Client: The target is a multisensor hybrid histidine kinase from Cyanobacteriota, possibly a single domain of it: MQTKRILIIDDEETIQTVVQFGIKMAAGWEVFTASSGFEGIQAAQTAKPDAILLDVMMPDMDGIATFKELQSHSETEQIPVILLTAKAQTAEKRQFNDLGVSGVITKPFNSLDLPEQISRILHW

The starting antibody Fv is: VH: QVQLVQSGAEVKKPGSSVKVSCKASGGTFSDLNIHWVRQAPGQGLEYLGYIIVFIEEANYNEKFKGRVTITADKSTSTAYMELSSLRSEDTAVYYCARSPSGVKGTNFDYWGQGTMVTVSS VL: DVVMTQSPLSLPVTLGQPASISCRSSQSVQTSNGINLLYWFQQRPGQSPRRLIYKGSNRDSGVPDRFSGSGSGTDFTLKISRVEAEDVGVYYCMQARKSPTTFGQGTKLEIK

Computed backbone of the complex, before any changes:
């Protein structure tokens, strides 16, 4: 059984903490954090996570811009990205599929459920 | 040529709503975030919220949550801000501003001309 | 909310003389990799705001080189090396590090 390495990119430190402890408690996975899109791109290149949880609504560099930048670098383009968004309606799912993300997780979420949700989306 | 053109001035009664439009040109609208900022007469700038046009998801300053709705229409390259339950203290010039997607940090690079909203009995 | 505090709020300056505007934030606006998410805007009388400086110290295209931004973390400064008549207006700092985006109160620059 392989420990997974997850990067959470979210400007809210409380969310980072809740996600980090929830994933560690539920699955024992490693969790890295980044507080902005700019920081998140650097963290993805350095940590080389197995997956990225990416908040959509961030100041300065939003999650869509961050995702597009991750795809432009050969080091990070293959890392699966799951968006964290308040919008998960059918029409919005088509827009997300066209963008090329691996999936979406709707806010609010239970952080103890995240490893199961990530595994289901990524077929782990 | 990049341009944000807003709808004209409005005079409203307390308790009513106003919807301000912001039409963008000179770029790809779906690659923009559109921000809304207001300025009461003689006062500073106050942030209302923004929309990521690509996915049509908006975020609001908590001070205005429940009264502000921000939307976008991709077919007309136009963003909208609606403020409900108007009060006299909502009298202000309302601005839209844009932030194109990208790493270069282009936040608020162009602003609309402003829309005066006057709330009076 | 991150509180942005500008000083002075009123700045009368003689033409050709330097001007300096301070902006302090109640929390650091710097990312862990050293990027300052701090912006300066100019609002001339009767006009919309115009961005002057992005990310603490980067001057926008078309902004005269007499404008410069400096600082880091919680303390930032906008400097005008030689004030010209067209510099009259109100100057705002803004942070984009934490939601919601917040502005300073503004500094009104006037020619005396």
């Amino acid at each position: 059984m392989q420990t997974k390495r997850i990067l959470i990119i979210d400007d809210e430190e409380t969310i980072q903490t809740v996600v980090q402890f929830g994933i560690k408690m539920a699955a024992g996975w490693e969790v890295f954090t980044a507080s902005s899109g700019f920081e998140g791109i650097q963290a993805a290149q350095t940590a080389k996570p197995d997956a990225i949880l990416l908040d959509v609504m961030m100041p300065d560099m939003d999650g869509i811009a961050t995702f597009k930048e991750l795809q432009s670098h050969s080091e990070t383009e293959q890392i699966p990205v799951i968006l964290l968004t308040a919008k998960a309606q059918t029409a919005e799912k088509r827009q997300f599929n066209d963008l090329g993300v691996s999936g979406v997780i709707t806010k609010p979420f239970n952080s103890l459920d995240l490893p199961e949700q990530i595994s289901r989306i990524l077929h782990w | 040529q990049v341009q944000l053109v807003q709808s004209g001035a409005e005079v409203k009664k307390p308790g009513s709503s106003v919807k301000v439009s912001c039409k963008a040109s000179g770029g790809t609208f779906s690659d923009l975030n559109i921000h809304w900022v207001r300025q009461a007469p003689g006062q500073g700038l106050e942030y209302l919220g923004y929309i990521i046009v690509f996915i049509e998801e908006a975020n609001y300053n908590e001070k205005f949550k429940g009264r502000v709705t921000i939307t976008a229409d991709k077919s007309t390259s136009t963003a909208y801000m609606e403020l409900s339950s108007l009060r006299s203290e909502d009298t202000a010039v309302y601005y839209c501003a844009r932030s194109p997607s990208g790493v270069k940090g282009t936040n608020f690079d162009y602003w609309g001309q402003g829309t005066m909203v006057t709330v009076s009995s | 909310d991150v509180v942005m505090t500008q000083s002075p709020l009123s700045l009368p300056v003689t033409l050709g003389q330097p001007a300096s505007i301070s902006c302090r934030s109640s929390q650091s606006v710097q990312t862990s990799n050293g990027i300052n998410l701090l912006y300066w805007f100019q609002q001339r009388p009767g006009q919309s705001p115009r961005r002057l400086i992005y990310k603490g110290s980067n001057r926008d295209s078309g902004v005269p080189d007499r404008f410069s931004g400096s600082g880091s973390g919680t303390d930032f400064t906008l400097k005008i090396s030689r004030v010209e008549a067209e510099d009259v207006g109100v100057y705002y700092c803004m942070q984009a590090r934490k939601s919601p985006t917040t502005f300073g109160q503004g500094t009104k620059l006037e020619i005396k």

Consultant: Every structure here, and every verdict on whether an edit strengthens, weakens or preserves binding, is computed rather than measured.

Client: Take H:V103P, numbering each chain sequentially, with H: for heavy, L: for light and no prefix for the target. In CDR-H3, H:V103 rests against M61 and E69. Could this edit boost binding?

Consultant: Yes, it is predicted to, and this variant becomes the current lead. H:P103 keeps the E69 contact but not M61, while L:N33 now meets Q42. Proline may steady the loop in a useful shape.

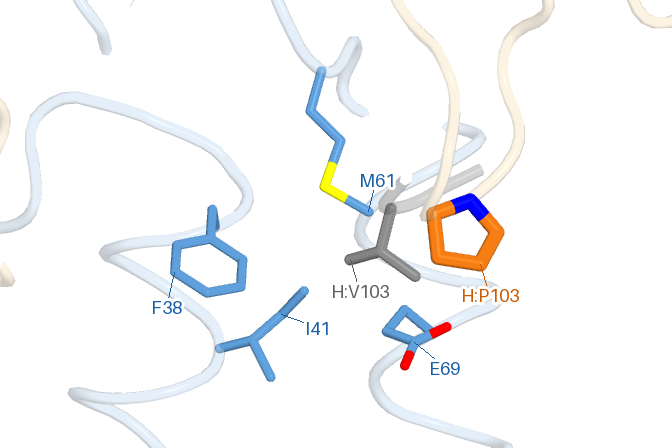
H:V103P is shown near F38, I41, M61 and E69, with the old side chain gray, the new one orange and target residues blue. Only one of the repeated predictions is pictured each time, with dashes for its possible hydrogen bonds; the text counts only contacts that most of the models share.

Client: Say we engineer in H:S101T and L:R97K. H:S101 grazes D62 and A65, and L:R97 in CDR-L3 hydrogen-bonds to the S35 backbone. Gain, loss, or no real change?

Consultant: A large predicted loss, so the current lead stays. The variant has no reliable modelled pose. Lysine may miss arginine's hydrogen bond, or threonine's branch may crowd the loop, but neither edit is isolated.

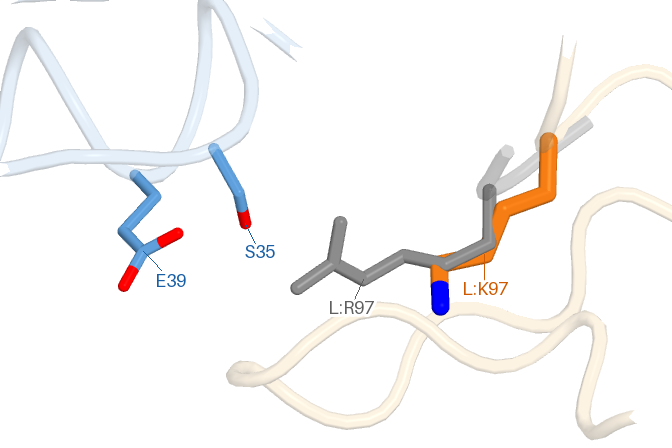
L:R97K is shown with S35 and E39.

Client: H:N33 in CDR-H1 hydrogen-bonds to D62, H:N107 in CDR-H3 does so to D60, and L:A96 brushes P59 and D60. Classify the H:N33D, H:N107I, L:A96F variant as affinity-enhancing, affinity-reducing, or neutral.

Consultant: Strongly affinity-reducing in the prediction, with no trustworthy placement on the target. Each edit is suspect: aspartate brings like charge toward D62, isoleucine's side chain cannot hydrogen-bond to D60, and phenylalanine may not fit.

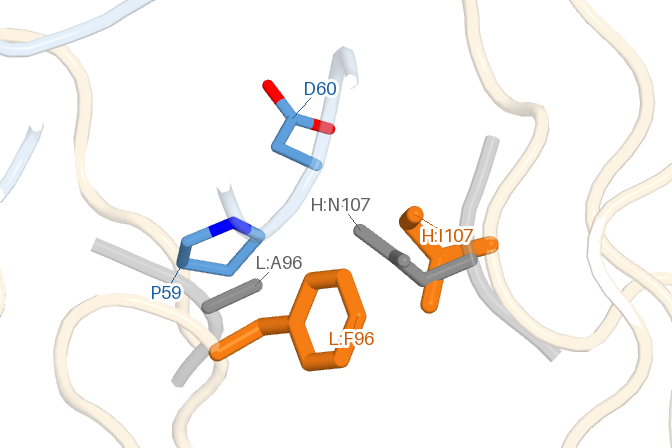
L:A96F and H:N107I are shown with P59 and D60.

Client: H:Y50 in CDR-H2 lies against M57 and hydrogen-bonds to the M58 backbone, while L:T31 in CDR-L1 skims S36 and E39. Could H:Y50W with L:T31N boost binding?

Consultant: Yes, a large boost is predicted, and both edits enter the current lead. H:W50 spreads across M57, M58, P59 and D62. L:N31 only grazes F38 and D60, and the contacts of L:N33 with Q42 and L:I35 with F38 disappear. The broad indole plausibly suits this methionine and proline surface, though the edits arrive together.

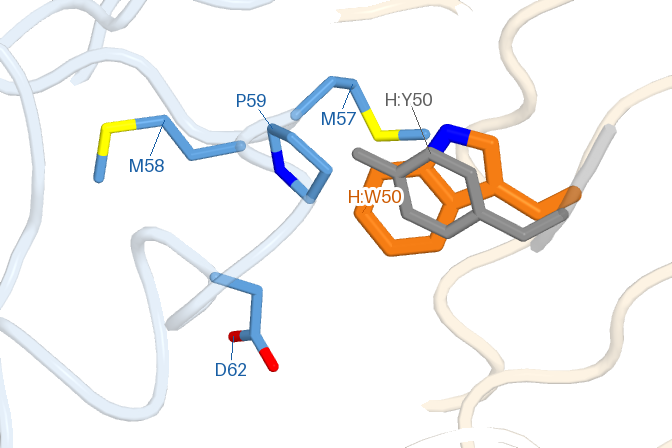
H:Y50W is shown with M57, M58, P59 and D62.

Client: Say we introduce H:N33D, H:F54N and L:S32L. H:N33 hydrogen-bonds to D62, H:F54 in CDR-H2 sits on I64 and L99, and L:S32 contacts E39. Gain, loss, or no real change?

Consultant: A large computed loss, without a dependable pose. Both variants containing H:N33D fare badly, which suggests repulsion from D62, but each carries other edits that could be responsible.

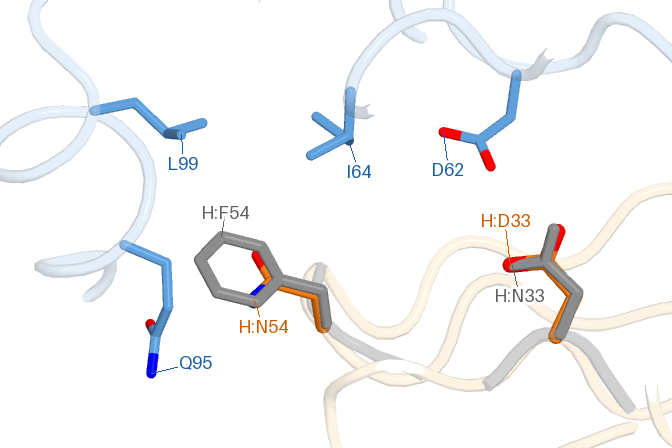
H:F54N and H:N33D, laid onto the earlier design's pose, are shown with D62, I64, Q95 and L99.

Client: H:W50 covers M57, M58, P59 and D62. How would you classify H:W50F?

Consultant: Sharply affinity-reducing, as modelled. H:F50 retains only M57, and L:S99 loses its hydrogen bond to D11. This lone edit suggests that being aromatic is insufficient here, and that tryptophan's reach matters.

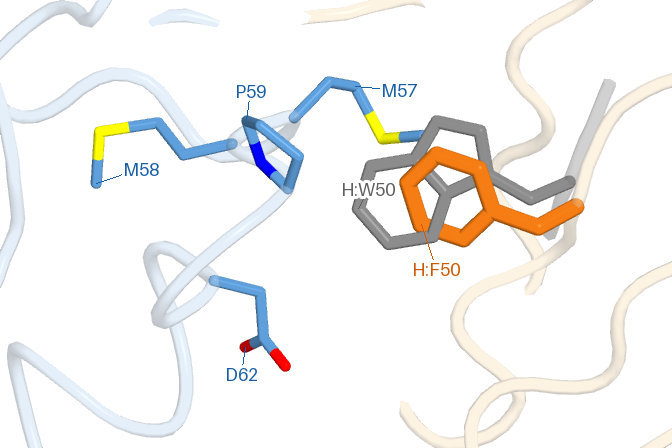
H:W50F is shown with M57, M58, P59 and D62.

Client: Could H:F54E, L:N33Y and L:A96M together boost binding? H:F54 contacts I64 and L99, L:N33 lightly touches F38 and Q42, and L:A96 brushes P59 and D60.

Consultant: No, predicted binding stays about level, and the current lead stands. H:E54 forms a salt bridge with K68. L:Y33 leans on F38 and Q42, hydrogen-bonding to Q42 and the F38 backbone, and L:M96 meets P59. These gains may be offset by losing the nonpolar contacts of H:F54 and the contact of H:P103 with E69.

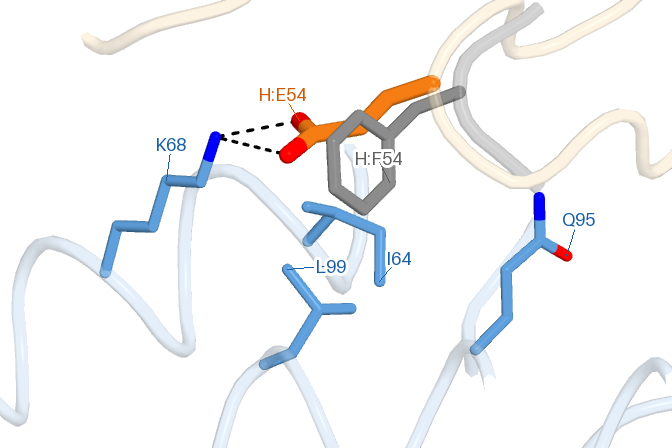
H:F54E is shown with I64, K68, Q95 and L99.

Client: Say we make H:F54L alone, replacing that ring on I64 and L99. Gain, loss, or no real change?

Consultant: No real change is predicted, so the variant is not adopted. H:L54 keeps L99, gives up I64 and hydrogen-bonds through its backbone to Q95, which H:K74 also bonds to. The position apparently does not need a ring.

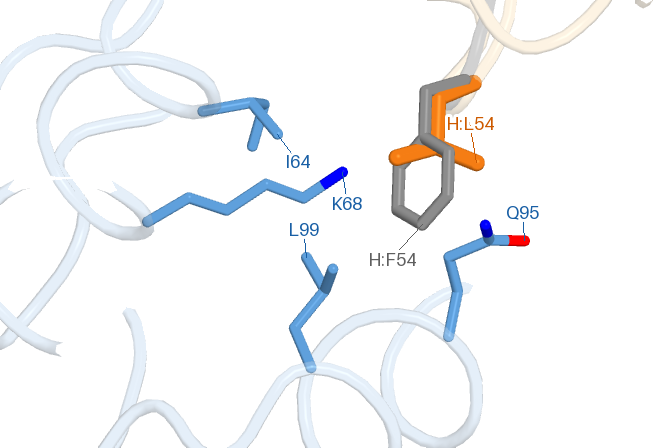
H:F54L is shown with I64, K68, Q95 and L99.

Client: H:I55 in CDR-H2 nestles against V56, I64 and F96, while L:N31 grazes F38 and D60. Classify H:I55P with L:N31F.

Consultant: Affinity-reducing, by prediction. H:P55 keeps the same partners and L:F31 reaches S36. Salt bridges appear from H:D31 to K68 and H:E57 to K107, but H:W50 loses P59 and D62, and H:F54 trades L99 for F96. Proline may distort CDR-H2, although the light-chain edit could contribute.

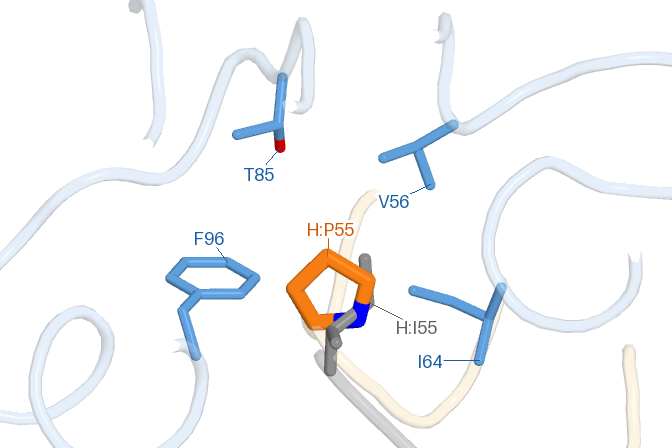
H:I55P is shown with V56, I64, T85 and F96.

Client: In the current lead, H:S101 hydrogen-bonds to D62. Could H:S101Y boost binding?

Consultant: No, it is expected to reduce binding greatly. H:Y101 lies on A65 and hydrogen-bonds to E69, and L:N33 picks up F38, but the D62 bond goes and H:P103 leaves E69. A small hydroxyl side chain seems better placed to serve D62.

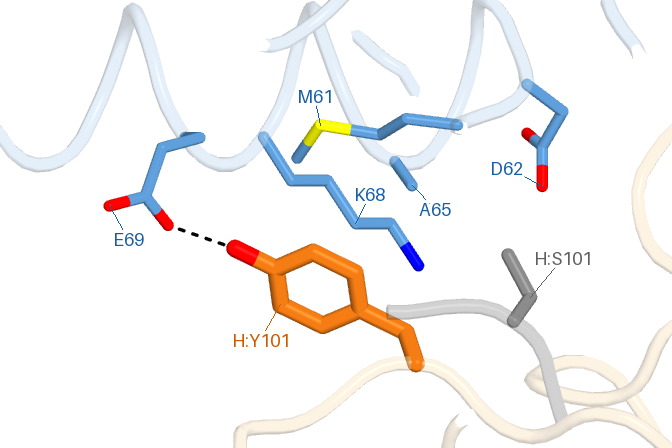
H:S101Y is shown with M61, D62, A65, K68 and E69.

Client: Say we combine H:F54L, H:G102S and L:N31T. H:F54 contacts I64 and L99, H:G102 skims A65, and L:N31 skims F38 and D60. Gain, loss, or no real change?

Consultant: A predicted gain, making this the current lead. H:L54 holds L99, H:S102 still only skims A65, and L:T31 settles against E39. H:P103 gains A65 and H:N107 contacts and hydrogen-bonds to D60, though H:W50 loses P59. Since H:F54L alone is neutral, the benefit probably comes from the other edits or the combination.

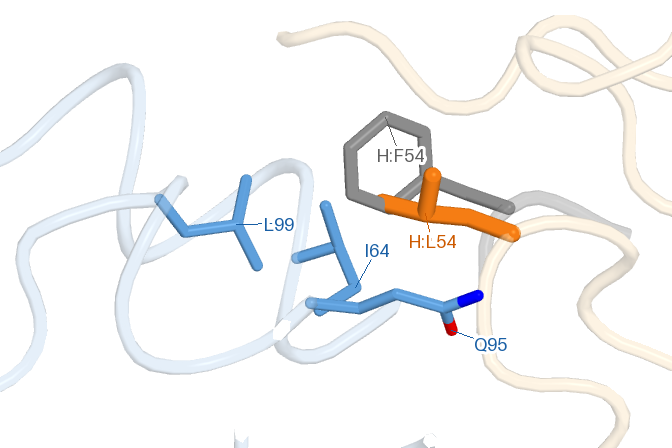
H:F54L is shown with I64, Q95 and L99.

Client: H:E57 in CDR-H2 runs along M57, T85, A86 and K87, hydrogen-bonding to T85 and the A86 backbone. Classify H:E57F.

Consultant: Strongly affinity-reducing in the model. H:F57 touches M57, A86, K87 and E92 but cannot make those hydrogen bonds, which probably anchor the loop. Although H:I52 gains I64, contacts fall away between H:I55 and V56, H:P103 and A65, and H:N107 and D60.

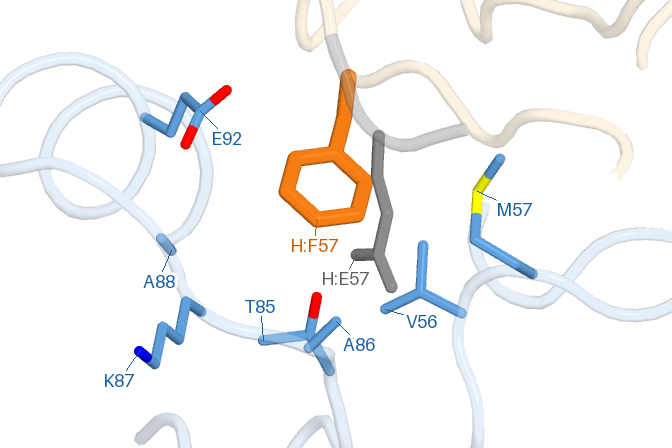
H:E57F is shown with M57, T85, A86, K87 and E92.

Client: Could H:W50Y, H:S102G and L:K55A boost binding? H:W50 covers M57, M58 and D62, H:S102 brushes A65, and L:K55 in CDR-L2 brushes F38 and D60.

Consultant: No, predicted binding drops steeply. H:Y50 keeps only M57, H:G102 grazes M61 and A65, and L:A55 has no consistent partner. H:P103 loses A65 and E69, and H:N107 its hydrogen bond to D60. The smaller ring echoes H:W50F, but the blame may be shared.

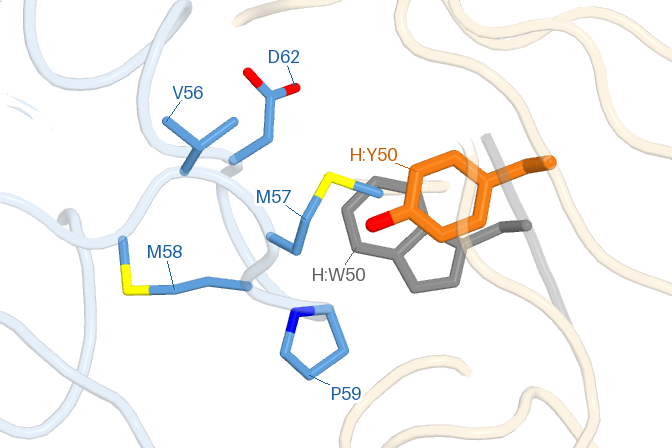
H:W50Y is shown with V56, M57, M58, P59 and D62.

Client: Say we engineer in H:W50V, L:K98E and L:S99L. H:W50 covers that same patch, L:K98 in CDR-L3 lightly touches D11, E13 and P59, and L:S99 hydrogen-bonds to D11. Gain, loss, or no real change?

Consultant: A large predicted loss. H:V50 scarcely reaches M57, L:E98 grazes P59, and L:L99 exchanges the D11 bond for contact with M57 and P59. H:L54 gains I64, but H:N107 loosens against D60, as do L:T31 and L:S32 against E39. Valine is probably too small, and glutamate may be unwelcome near D11 and E13.

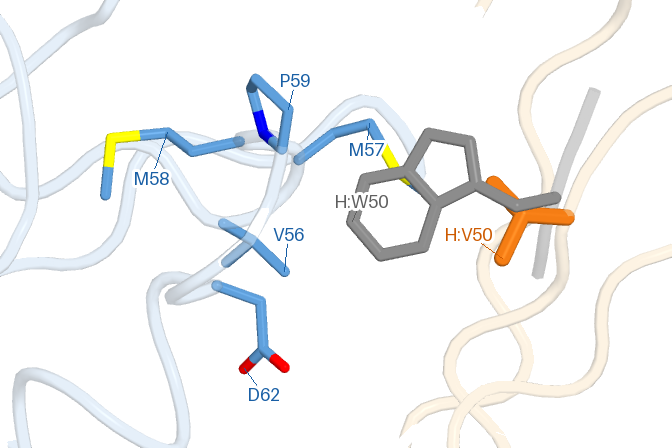
H:W50V is shown with V56, M57, M58, P59 and D62.

Client: Which design comes out best overall?

Consultant: The one carrying H:Y50W, H:F54L, H:G102S and H:V103P, with L:T31 restored. It is predicted to bind far better than the start, with a confidently modelled interface: VH: QVQLVQSGAEVKKPGSSVKVSCKASGGTFSDLNIHWVRQAPGQGLEYLGWIIVLIEEANYNEKFKGRVTITADKSTSTAYMELSSLRSEDTAVYYCARSPSSPKGTNFDYWGQGTMVTVSS VL: DVVMTQSPLSLPVTLGQPASISCRSSQSVQTSNGINLLYWFQQRPGQSPRRLIYKGSNRDSGVPDRFSGSGSGTDFTLKISRVEAEDVGVYYCMQARKSPTTFGQGTKLEIK

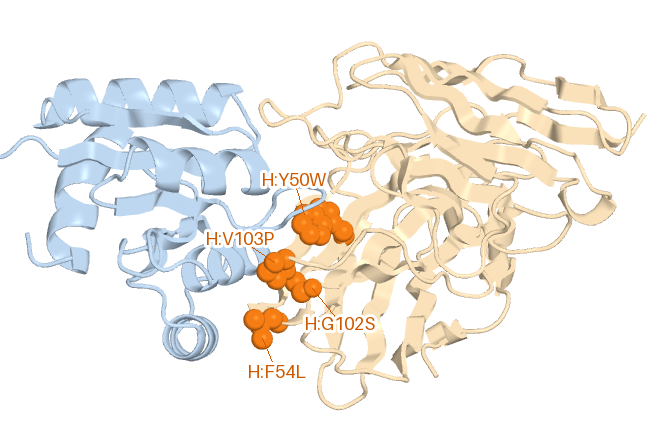
The final complex shows the target in pale blue, the binder in pale orange and side chains that differ from the start as orange spheres.

Client: What does this target want from a binder?

Consultant: The predictions favor a broad tryptophan at H:50 over M57 and M58, with nonpolar H:I52 and H:I55 around V56, and H:E57 hydrogen-bonding to T85 and A86. H:54 accepts leucine or phenylalanine, and proline suits H:103.

They also favor neutral hydrogen-bond donors facing the target's acids: H:N33 and H:S101 at D62, H:N107 and L:Y39 at D60, L:S32 at E39 and L:S99 at D11. L:R97 adds a salt bridge to E39. Of this group, only H:S101 is tested alone.

They disfavor smaller side chains at H:50 and bulky aromatics in place of H:E57 or H:S101. Less certainly, because those edits come in combinations, they also argue against proline at H:55 and new negative charge beside the target's acidic residues.